# Redesigning a Two-Helix Minibinder Against GrpE

The target is GrpE from the Terrabacteria group, a protein best known as a nucleotide exchange factor for the chaperone DnaK.

Target sequence: MSKKDKKEEIKEEVEATEPTTEESVEEVAEETSENKELQEALERAEDFENKYLRAHAEMQNIQRRANEERQSLQRYRSQDLAKAILPSLDNLERALAVEGLTDDVKKGLEMVQESLIQALKEEGVEEVELENFDPNLHMAVQTLDADDDHPADSIAQVLQKGYQLHERLLRPAMVVVYN

The starting design is a 68-residue minibinder, and it serves as the first reference.

Starting binder sequence: DSAAKLEVEYLMLQVLNNLEEILEKAKRRADGSESEEERRRREEDIRILERFLARAAGAMARIRRSSQ

This is the structural model for those sequences.
Amino acid sequence: MSKKDKKEEIKEEVEATEPTTEESVEEVAEETSENKELQEALERAEDFENKYLRAHAEMQNIQRRANEERQSLQRYRSQDLAKAILPSLDNLERALAVEGLTDDVKKGLEMVQESLIQALKEEGVEEVELENFDPNLHMAVQTLDADDDHPADSIAQVLQKGYQLHERLLRPAMVVVYN
Amino acid sequence: DSAAKLEVEYLMLQVLNNLEEILEKAKRRADGSESEEERRRREEDIRILERFLARAAGAMARIRRSSQ
């Protein structure tokens, strides 16, 4: 009956009576067997400890990555809402550009526009800057010839505003550039 | 002037329709299984969108009242 061949077994502390030679050989063999089982048990314990530490480290890594992903999802959770609102901002811009508006109508449109812009800004959405053409922020859909008054790579006109959420571009600005 | 009023009404109708569609989509997600944090954010978005719609409706009323 193999009772747990690799089972840990502490060396037995038995005060040996000095028996006949045959008994002395048996005691030495028994102690050698107990030392071998103890060594094997210590090696198994070390192996389990190493497996536990590896599993624990992997679990900590999984938890850390889950927390990082959750924070990223919260930082950008407004991306879809912001993209969906952009057509309304475009239509408000067009409405405000209509000539012949009364002051009362213009004020009402500006209040709607300001509310949308402010709410988007609170979520981290801002217009892309328009100082100079930057292919990372702008799409040049048309060009004009540059001259002394209009240097190359300057923006002549903004056809549609661009927006970004923190560092992520939601859409580029569509511009006319001098070239 | 009459053409200007009609153009602005059309553009604001498009704003209202867009915001109403977004609001309807936000309300539909309420029926799914979602975390408490997701529900709280969605309800905040709904309140914000309802404020936008109220302001846009006010602007539309100003447009319709404006004299030619």
């Amino acid at each position: 009956m193999s009772k747990k061949d690799k089972k840990e077994e502490i060396k037995e502390e038995v005060e040996a009576t000095e028996p006949t030679t045959e008994e002395s050989v048996e005691e030495v063999a028994e102690e050698t067997s107990e030392n071998k089982e103890l060594q094997e048990a210590l090696e198994r314990a070390e192996d389990f400890e190493n497996k536990y530490l590896r599993a624990h480290a992997e679990m900590q890594n999984i938890q850390r990555r889950a927390n990082e992903e959750r924070q990223s999802l919260q930082r950008y959770r407004s991306q879809d809402l912001a993209k969906a609102i952009l057509p309304s901002l475009d239509n408000l811009e067009r409405a405000l550009a209509v000539e012949g508006l009364t002051d009362d109508v213009k004020k009402g449109l500006e209040m709607v526009q300001e509310s949308l812009i402010q709410a988007l800004k609170e979520e981290g959405v801002e217009e892309v800057e328009l100082e100079n053409f930057d292919p990372n922020l702008h799409m040049a859909v048309q060009t004009l010839d540059a001259d002394d008054d209009h240097p190359a790579d300057s923006i002549a006109q903004v056809l549609q505003k661009g927006y970004q959420l923190h560092e992520r571009l939601l859409r580029p600005a569509m511009v006319v550039v001098y070239n | 002037d009459s053409a200007a009023k009609l153009e602005v009404e059309y553009l604001m109708l498009q704003v209202l329709n867009n915001l109403e569609e977004i609001l309807e989509k936000a309300k539909r997600r309420a029926d799914g299984s979602e975390s408490e944090e997701e529900r709280r954010r969605r309800e905040e978005d709904i309140r914000i969108l309802e404020r936008f719609l109220a302001r846009a409706a006010g602007a539309m009323a100003r447009i319709r009242r404006s004299s030619q």

Two binder helices lie against the target's helices and the loop at V98–T102. On helix 1, E7 and V8 meet target V98, L11 covers N91, R94 and A95, M12 reaches L92 and L109, and N18 and I22 sit near A84. On helix 2, R41 lies among target R77, S78 and E123, F52 rests on S115, L116 and A119, and R62 pairs with D104. Structures and outcomes alike are computed by a model; none has been confirmed by experiment.

## 1. E7D and R62K

Both substitutions keep their charge but change the side chain's size. In the reference, binder E7 lies against target V98. R62 forms a salt bridge with target D104, hydrogen-bonds to that residue's backbone, and also touches G108.

Entry note: the E7D, R62K variant of this binder is predicted to bind the target less tightly than the reference, which therefore stands. D7 no longer holds a steady contact, and K62 keeps the salt bridge but loses the backbone hydrogen bond and G108. Lysine has less hydrogen-bonding capacity than arginine, which may contribute.

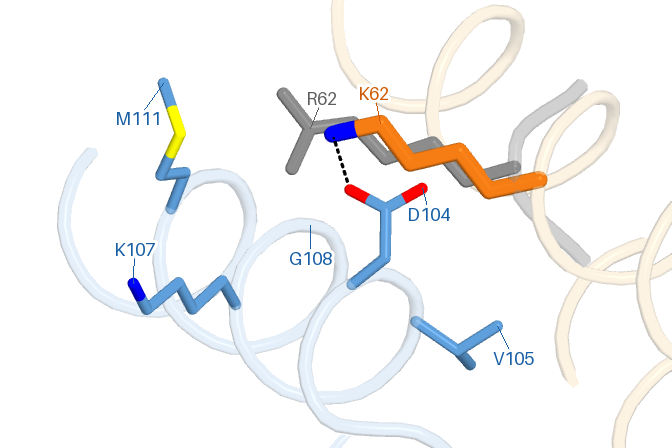
R62K near target D104 and G108, with the old side chain in gray, the new one in orange and the target's residues in blue. These views use one predicted model apiece and draw its polar contacts as dashes; the text counts only contacts that most of the models share.

## 2. L11I and A56L

L11 of the reference covers target N91, R94 and A95 from helix 1. A56, on helix 2, sits against V112. One substitution reshapes an apolar side chain; the other enlarges one.

Once L11I and A56L are in the sequence, predicted affinity will be far lower, and the reference is unchanged. I11 keeps all three of its predecessor's contacts, while L56 only grazes V112. Elsewhere, I22 loses I85, and R41 loses S78 and E123. The extra bulk at 56 may fit poorly, though the pair was not separated.

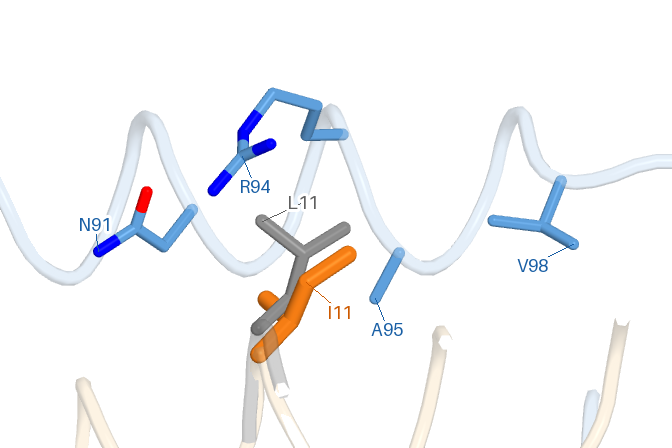
L11I beside target N91, R94, A95 and V98.

## 3. M12I, F52L, A59Y and S66F

M12 touches target L92 and L109, F52 rests on S115, L116 and A119, and A59 sits against G108. S66, in the binder's tail, has only marginal contact with T102 and V105.

Curator note — with M12I, F52L, A59Y and S66F in place, the binder plausibly binds the target much worse, by prediction, so none is carried forward. I12 loses L92, L52 keeps every contact of F52, Y59 adds V112, and F66 reaches D104. R62, itself unaltered, keeps only its salt bridge to D104. The bulky aromatic rings at 59 and 66 may disturb that neighborhood.

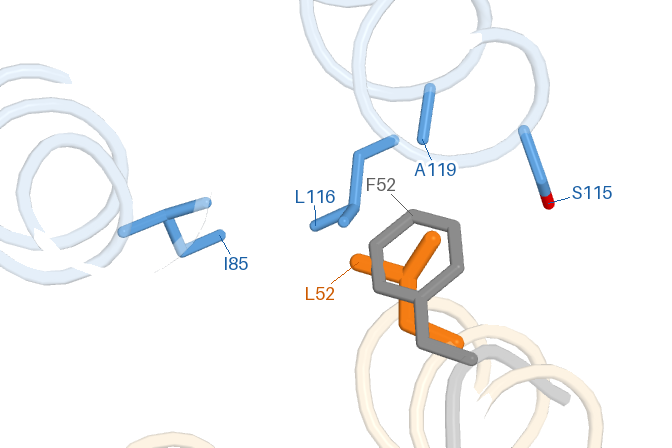
F52L facing target S115, L116 and A119.

## 4. D1N, A4L, M12F and E37R

Three of these positions are peripheral: D1 grazes target G100, A4 grazes V98 and E99, and E37 grazes Q74. M12 is the exception, lying against L92 and L109.

In silico, D1N, A4L, M12F and E37R together should lower affinity for the target by a wide margin; the reference stays. The model finds no reliable placement for this variant, so its contacts cannot be read. Nothing here shows which substitution is responsible.

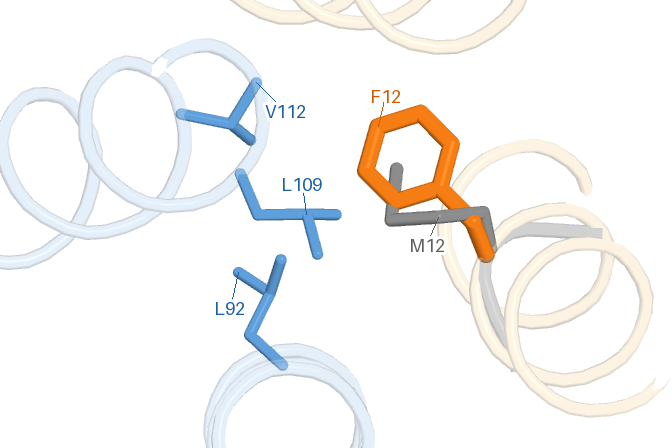
M12F near target L92, L109 and V112.

## 5. E7M and R41N

E7 again starts against target V98. R41 has mixed surroundings: it forms a salt bridge with E123 and a hydrogen bond to S78, but it also lies close to R77, which carries the same charge.

Entry note: the E7M, R41N variant of this binder is predicted to bind the target about as tightly as the reference, which is retained. M7 has only a slight contact with V98. N41 gives up E123 and S78 but hydrogen-bonds to R77. Losing a favorable charge pair while relieving an unfavorable one may roughly balance.

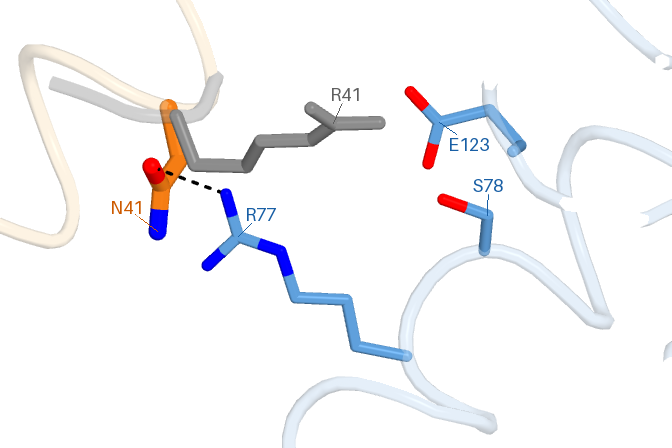
R41N among target R77, S78 and E123.

## 6. I22L and A59L

I22 lies against target A84 and I85 near the end of helix 1. A59, on helix 2, is a small residue resting on G108.

Once I22L and A59L are in the sequence, predicted affinity will be lower, and the reference remains in place. L59 gains L109 and V112, yet L22 loses I85, and R41 loses its bonds to S78 and E123. E44 now forms a salt bridge with R77 but comes close to the like-charged E123. The larger side chain at 59 may gain its contacts at the expense of others.

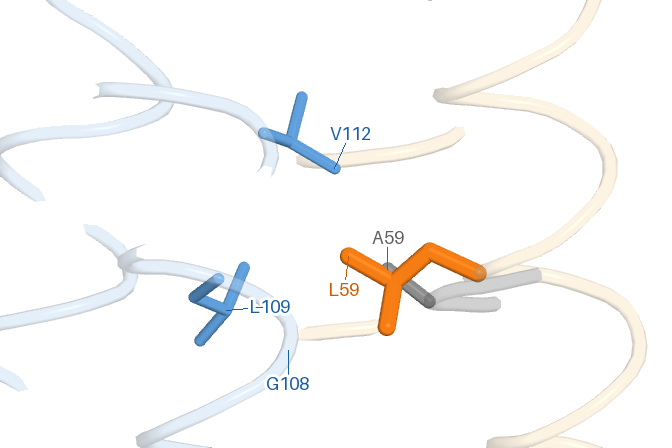
A59L against target G108, L109 and V112.

## 7. V15A, E37W, R41M and S66L

V15 lies against target S88, E37 grazes Q74, and S66 grazes T102 and V105. R41 still has its salt bridge to E123 and hydrogen bond to S78.

Curator note — with V15A, E37W, R41M and S66L in place, the binder plausibly binds the target much worse, by prediction, and the reference is kept. A15 stays on S88 and adds a hydrogen bond from its own backbone. W37 finds no steady partner, L66 gains D104 and V105, and M41 retains only R77. F52 loses S115, and R62 loses the backbone of D104. Methionine can supply neither charge nor a hydrogen bond at 41, a possible part of the cost.

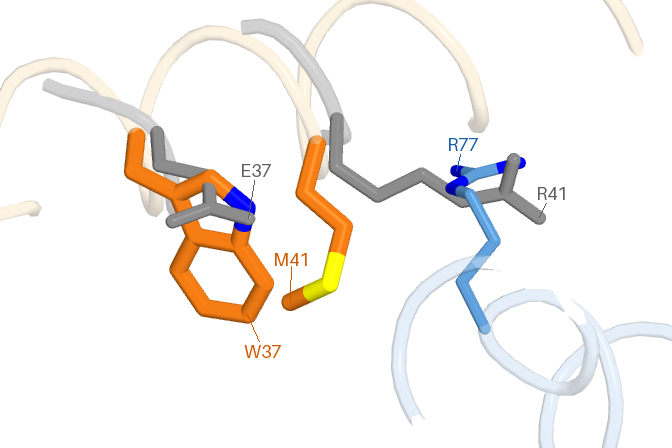
R41M and E37W near target R77, with the old binder laid onto the new pose.

## 8. M12D and D45Y

M12 is the apolar residue between target L92 and L109. D45, on helix 2, lies against L81. The first substitution introduces a charge; the second replaces one with an aromatic ring.

In silico, M12D and D45Y should lower affinity for the target by a large amount, so the reference does not change. No trustworthy placement emerges, and the new contacts are unknown. A negative charge facing two leucines is a plausible problem, but the pair leaves the cause unresolved.

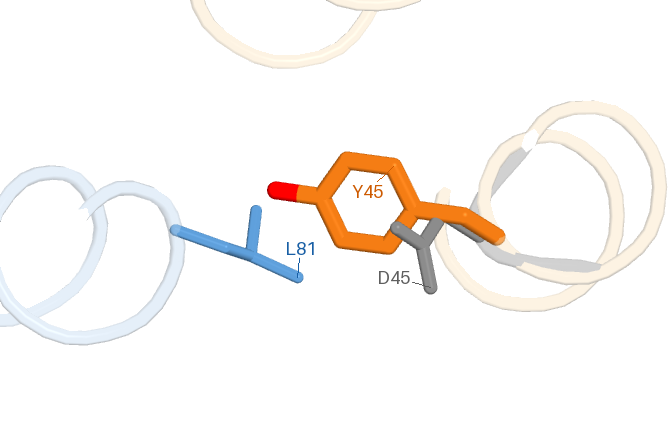
D45Y near target L81, with the variant laid onto the earlier design's pose.

## 9. L11Y and R41K

L11 covers target N91, R94 and A95. R41 contacts R77, S78 and E123. Here an aliphatic side chain becomes aromatic, and one positive residue replaces another.

Entry note: the L11Y, R41K variant of this binder is predicted to bind the target more tightly than the reference. Both substitutions are carried forward, and this design becomes the new reference. Y11 keeps its predecessor's contacts and adds V98, while K41 holds R77 and S78 without the E123 salt bridge. Q14 and V15 also gain N91. Tyrosine's larger surface may help, though its share cannot be separated from lysine's.

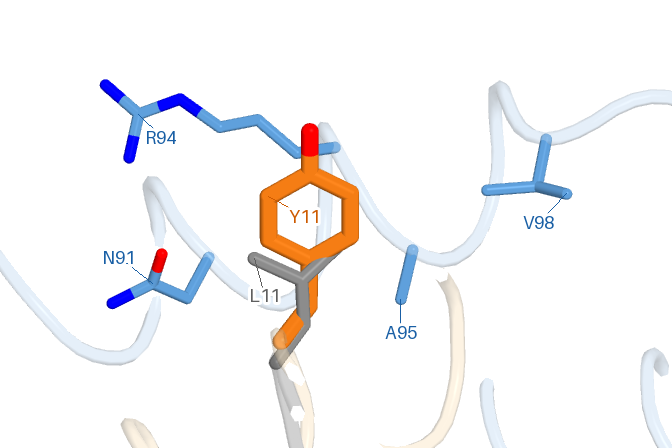
L11Y across target N91, R94, A95 and V98.

## 10. E7G and R62K

In the new reference, E7 still meets target V98, and R62 still combines a salt bridge to D104 with a hydrogen bond to its backbone and contact with G108.

Once E7G and R62K are in the sequence, predicted affinity will be far lower; the reference holds. G7 barely reaches V98, and K62 keeps the salt bridge alone. As in step 1, lysine preserves the charge but not arginine's fuller set of contacts, a likely contributor. How much glycine adds cannot be told.

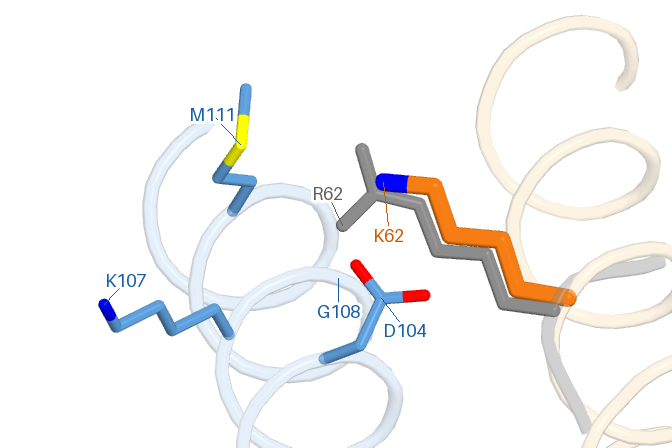
R62K near target D104 and G108.

## 11. E7M, Q14N, I48A and S66A

E7 contacts target V98 and Q14 contacts N91. I48 has no steady partner, and S66 only skims T102 and V105.

Curator note — with E7M, Q14N, I48A and S66A in place, the binder plausibly binds the target the same, by prediction, and the reference is not replaced. M7 retains V98, and N14 adds a hydrogen bond to N91. K41 gains a salt bridge with E123 but loses some contact with S78, and L49 loses L81. A48 and A66 behave like the residues they replace. These small gains and losses may offset one another.

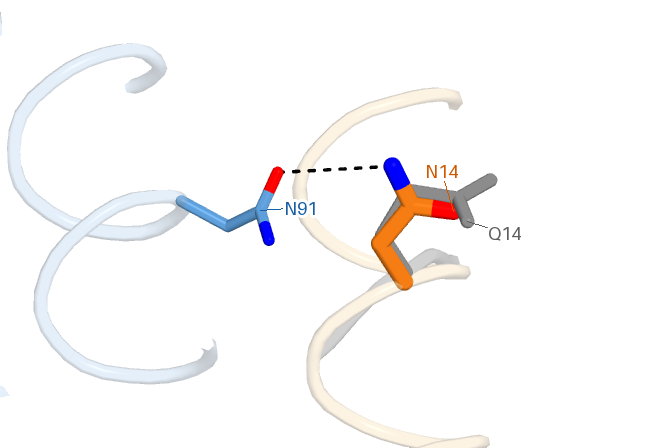
Q14N beside target N91.

## 12. E37R and S66M

E37 now hydrogen-bonds to target Q74. S66 remains marginal beside T102 and V105.

In silico, E37R and S66M should not appreciably alter affinity for the target; the reference stays. R37 loses Q74 and lies near the like-charged R70, whereas M66 settles against V105. An unfavorable charge at one site may be offset by apolar contact at the other.

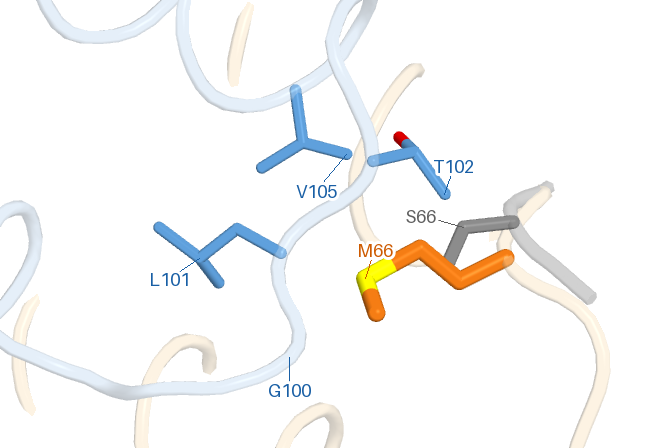
S66M near target T102 and V105.

## 13. E37N, F52Q, R55V and Q68M

E37 hydrogen-bonds to target Q74, and R55 to S115. F52 covers S115, L116 and A119, while Q68, in the tail, touches T102.

Entry note: the E37N, F52Q, R55V, Q68M variant of this binder is predicted to bind the target more tightly than the reference. All four substitutions are carried forward in a new reference. N37 has no steady contact. Q52 loses A119 but hydrogen-bonds to S115 and to the backbone of L116. V55 meets V112, and M68 reaches L101 and V105. Better matching of polar and apolar partners may explain the gain, with no single substitution credited.

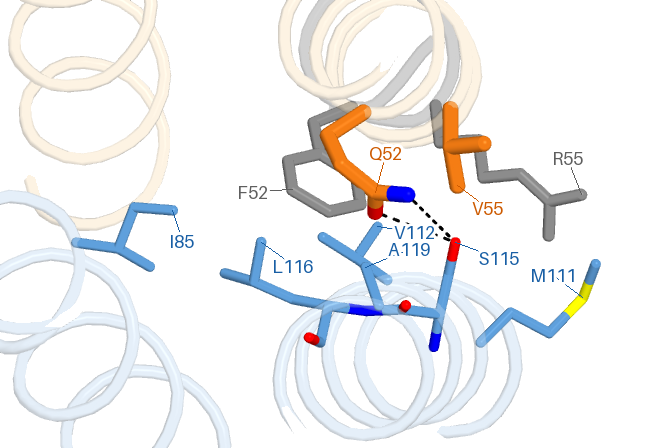
F52Q and R55V facing target V112, S115 and L116.

## 14. I48V and V55A

I48 now lies against target E123, and V55 against V112. Both substitutions shorten an apolar side chain.

Once I48V and V55A are in the sequence, predicted affinity will be essentially unchanged, and the reference remains. V48 skims A119, and A55 only just reaches V112. M12 regains L92 and K41 pairs with E123, but V8 loses L109 and D45 comes near the like-charged E123. The lost apolar contact may be balanced by these shifts.

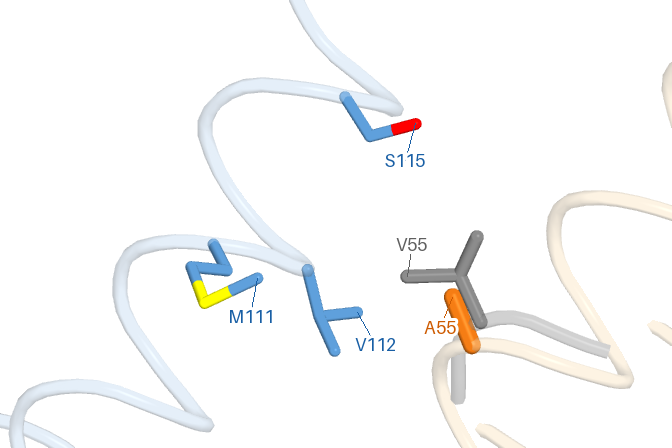
V55A near target V112.

## 15. Y11M, N18D, I22R and I48Q

Y11 spans target N91, R94, A95 and V98. N18 hydrogen-bonds to S88 and to the backbone of A84, I22 covers A84 and I85, and I48 touches E123.

Curator note — with Y11M, N18D, I22R and I48Q in place, the binder plausibly binds the target worse, by prediction, so the reference is kept. M11 loses N91 and V98, D18 loses the A84 backbone, and R22 retains only I85. Q48 gains A119 and a hydrogen bond to E122. Placing a charge at 22, where isoleucine met apolar residues, may contribute.

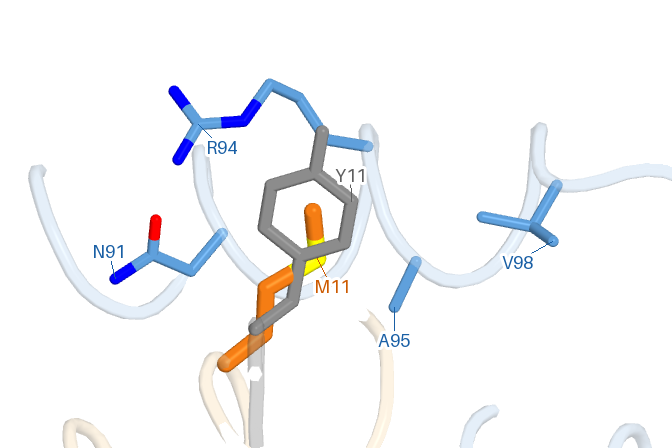
Y11M beside target N91, R94, A95 and V98.

## 16. K41N, E44S, I48M and Q52F

K41 contacts target R77 and S78, E44 forms a salt bridge with R77, and I48 meets E123. Q52 hydrogen-bonds to S115 and the backbone of L116.

In silico, K41N, E44S, I48M and Q52F should leave affinity for the target about the same, and the reference is retained. N41 keeps only R77, and S44 has no steady partner, but D45 now pairs with R77. M48 reaches L81 and A119, while F52 trades its hydrogen bonds for contact with A119. D45 may compensate for the charge lost at 44.

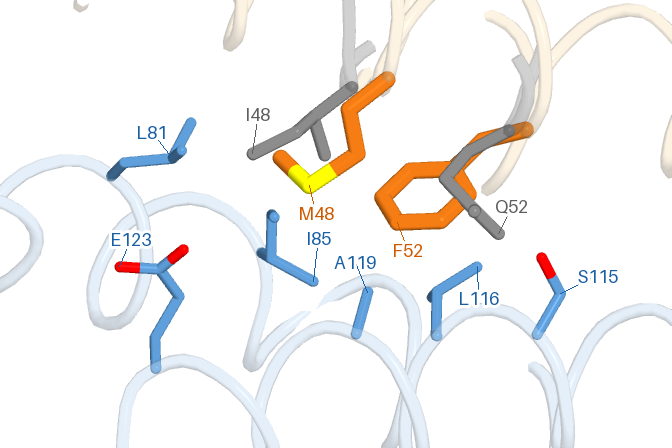
Q52F and I48M near target L81, S115, L116 and A119.

## The final design

The best design is the reference set in step 13, carrying L11Y, R41K, E37N, F52Q, R55V and Q68M. It is predicted to bind better than the starting binder.

Final binder sequence: DSAAKLEVEYYMLQVLNNLEEILEKAKRRADGSESENERRKREEDIRILERQLAVAAGAMARIRRSSM

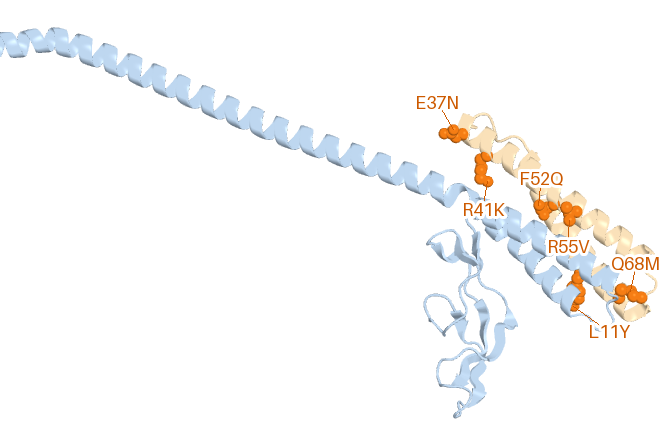
The whole final complex, with the target in pale blue, the binder in pale orange and the side chains that differ from the start as orange spheres.

## What this target wants from a binder

Along helix 1, the predictions favor a broad aromatic residue at 11, over target N91, R94, A95 and V98; tyrosine belongs to an improved pair, while isoleucine and methionine appear only in weaker combinations. Position 12 calls for methionine against L92 and L109, since sets containing isoleucine, phenylalanine or aspartate all fare far worse. Asparagine at 18 and isoleucine at 22 are best kept near A84 and I85. Position 7 tolerates methionine, whereas the sets with aspartate or glycine do worse, though always alongside R62K.

Along helix 2, arginine at 62 is the prudent partner for D104, because both sets with lysine lose ground. Position 41 accepts lysine or asparagine near R77, but methionine appears in a much weaker set. Small residues suit 56 and 59: larger ones occur only in losing combinations, even when they add contacts. Position 52 can be glutamine or phenylalanine, and 55 valine or alanine. Positions 37 and 66 seem more permissive, their results depending on what accompanies them.

The predictions therefore favor apolar surface against the target's apolar patches, a well-placed positive charge at D104, and caution with bulk or charge in close-fitting spots. Most substitutions were tested together, so these are preferences to test singly, not settled rules.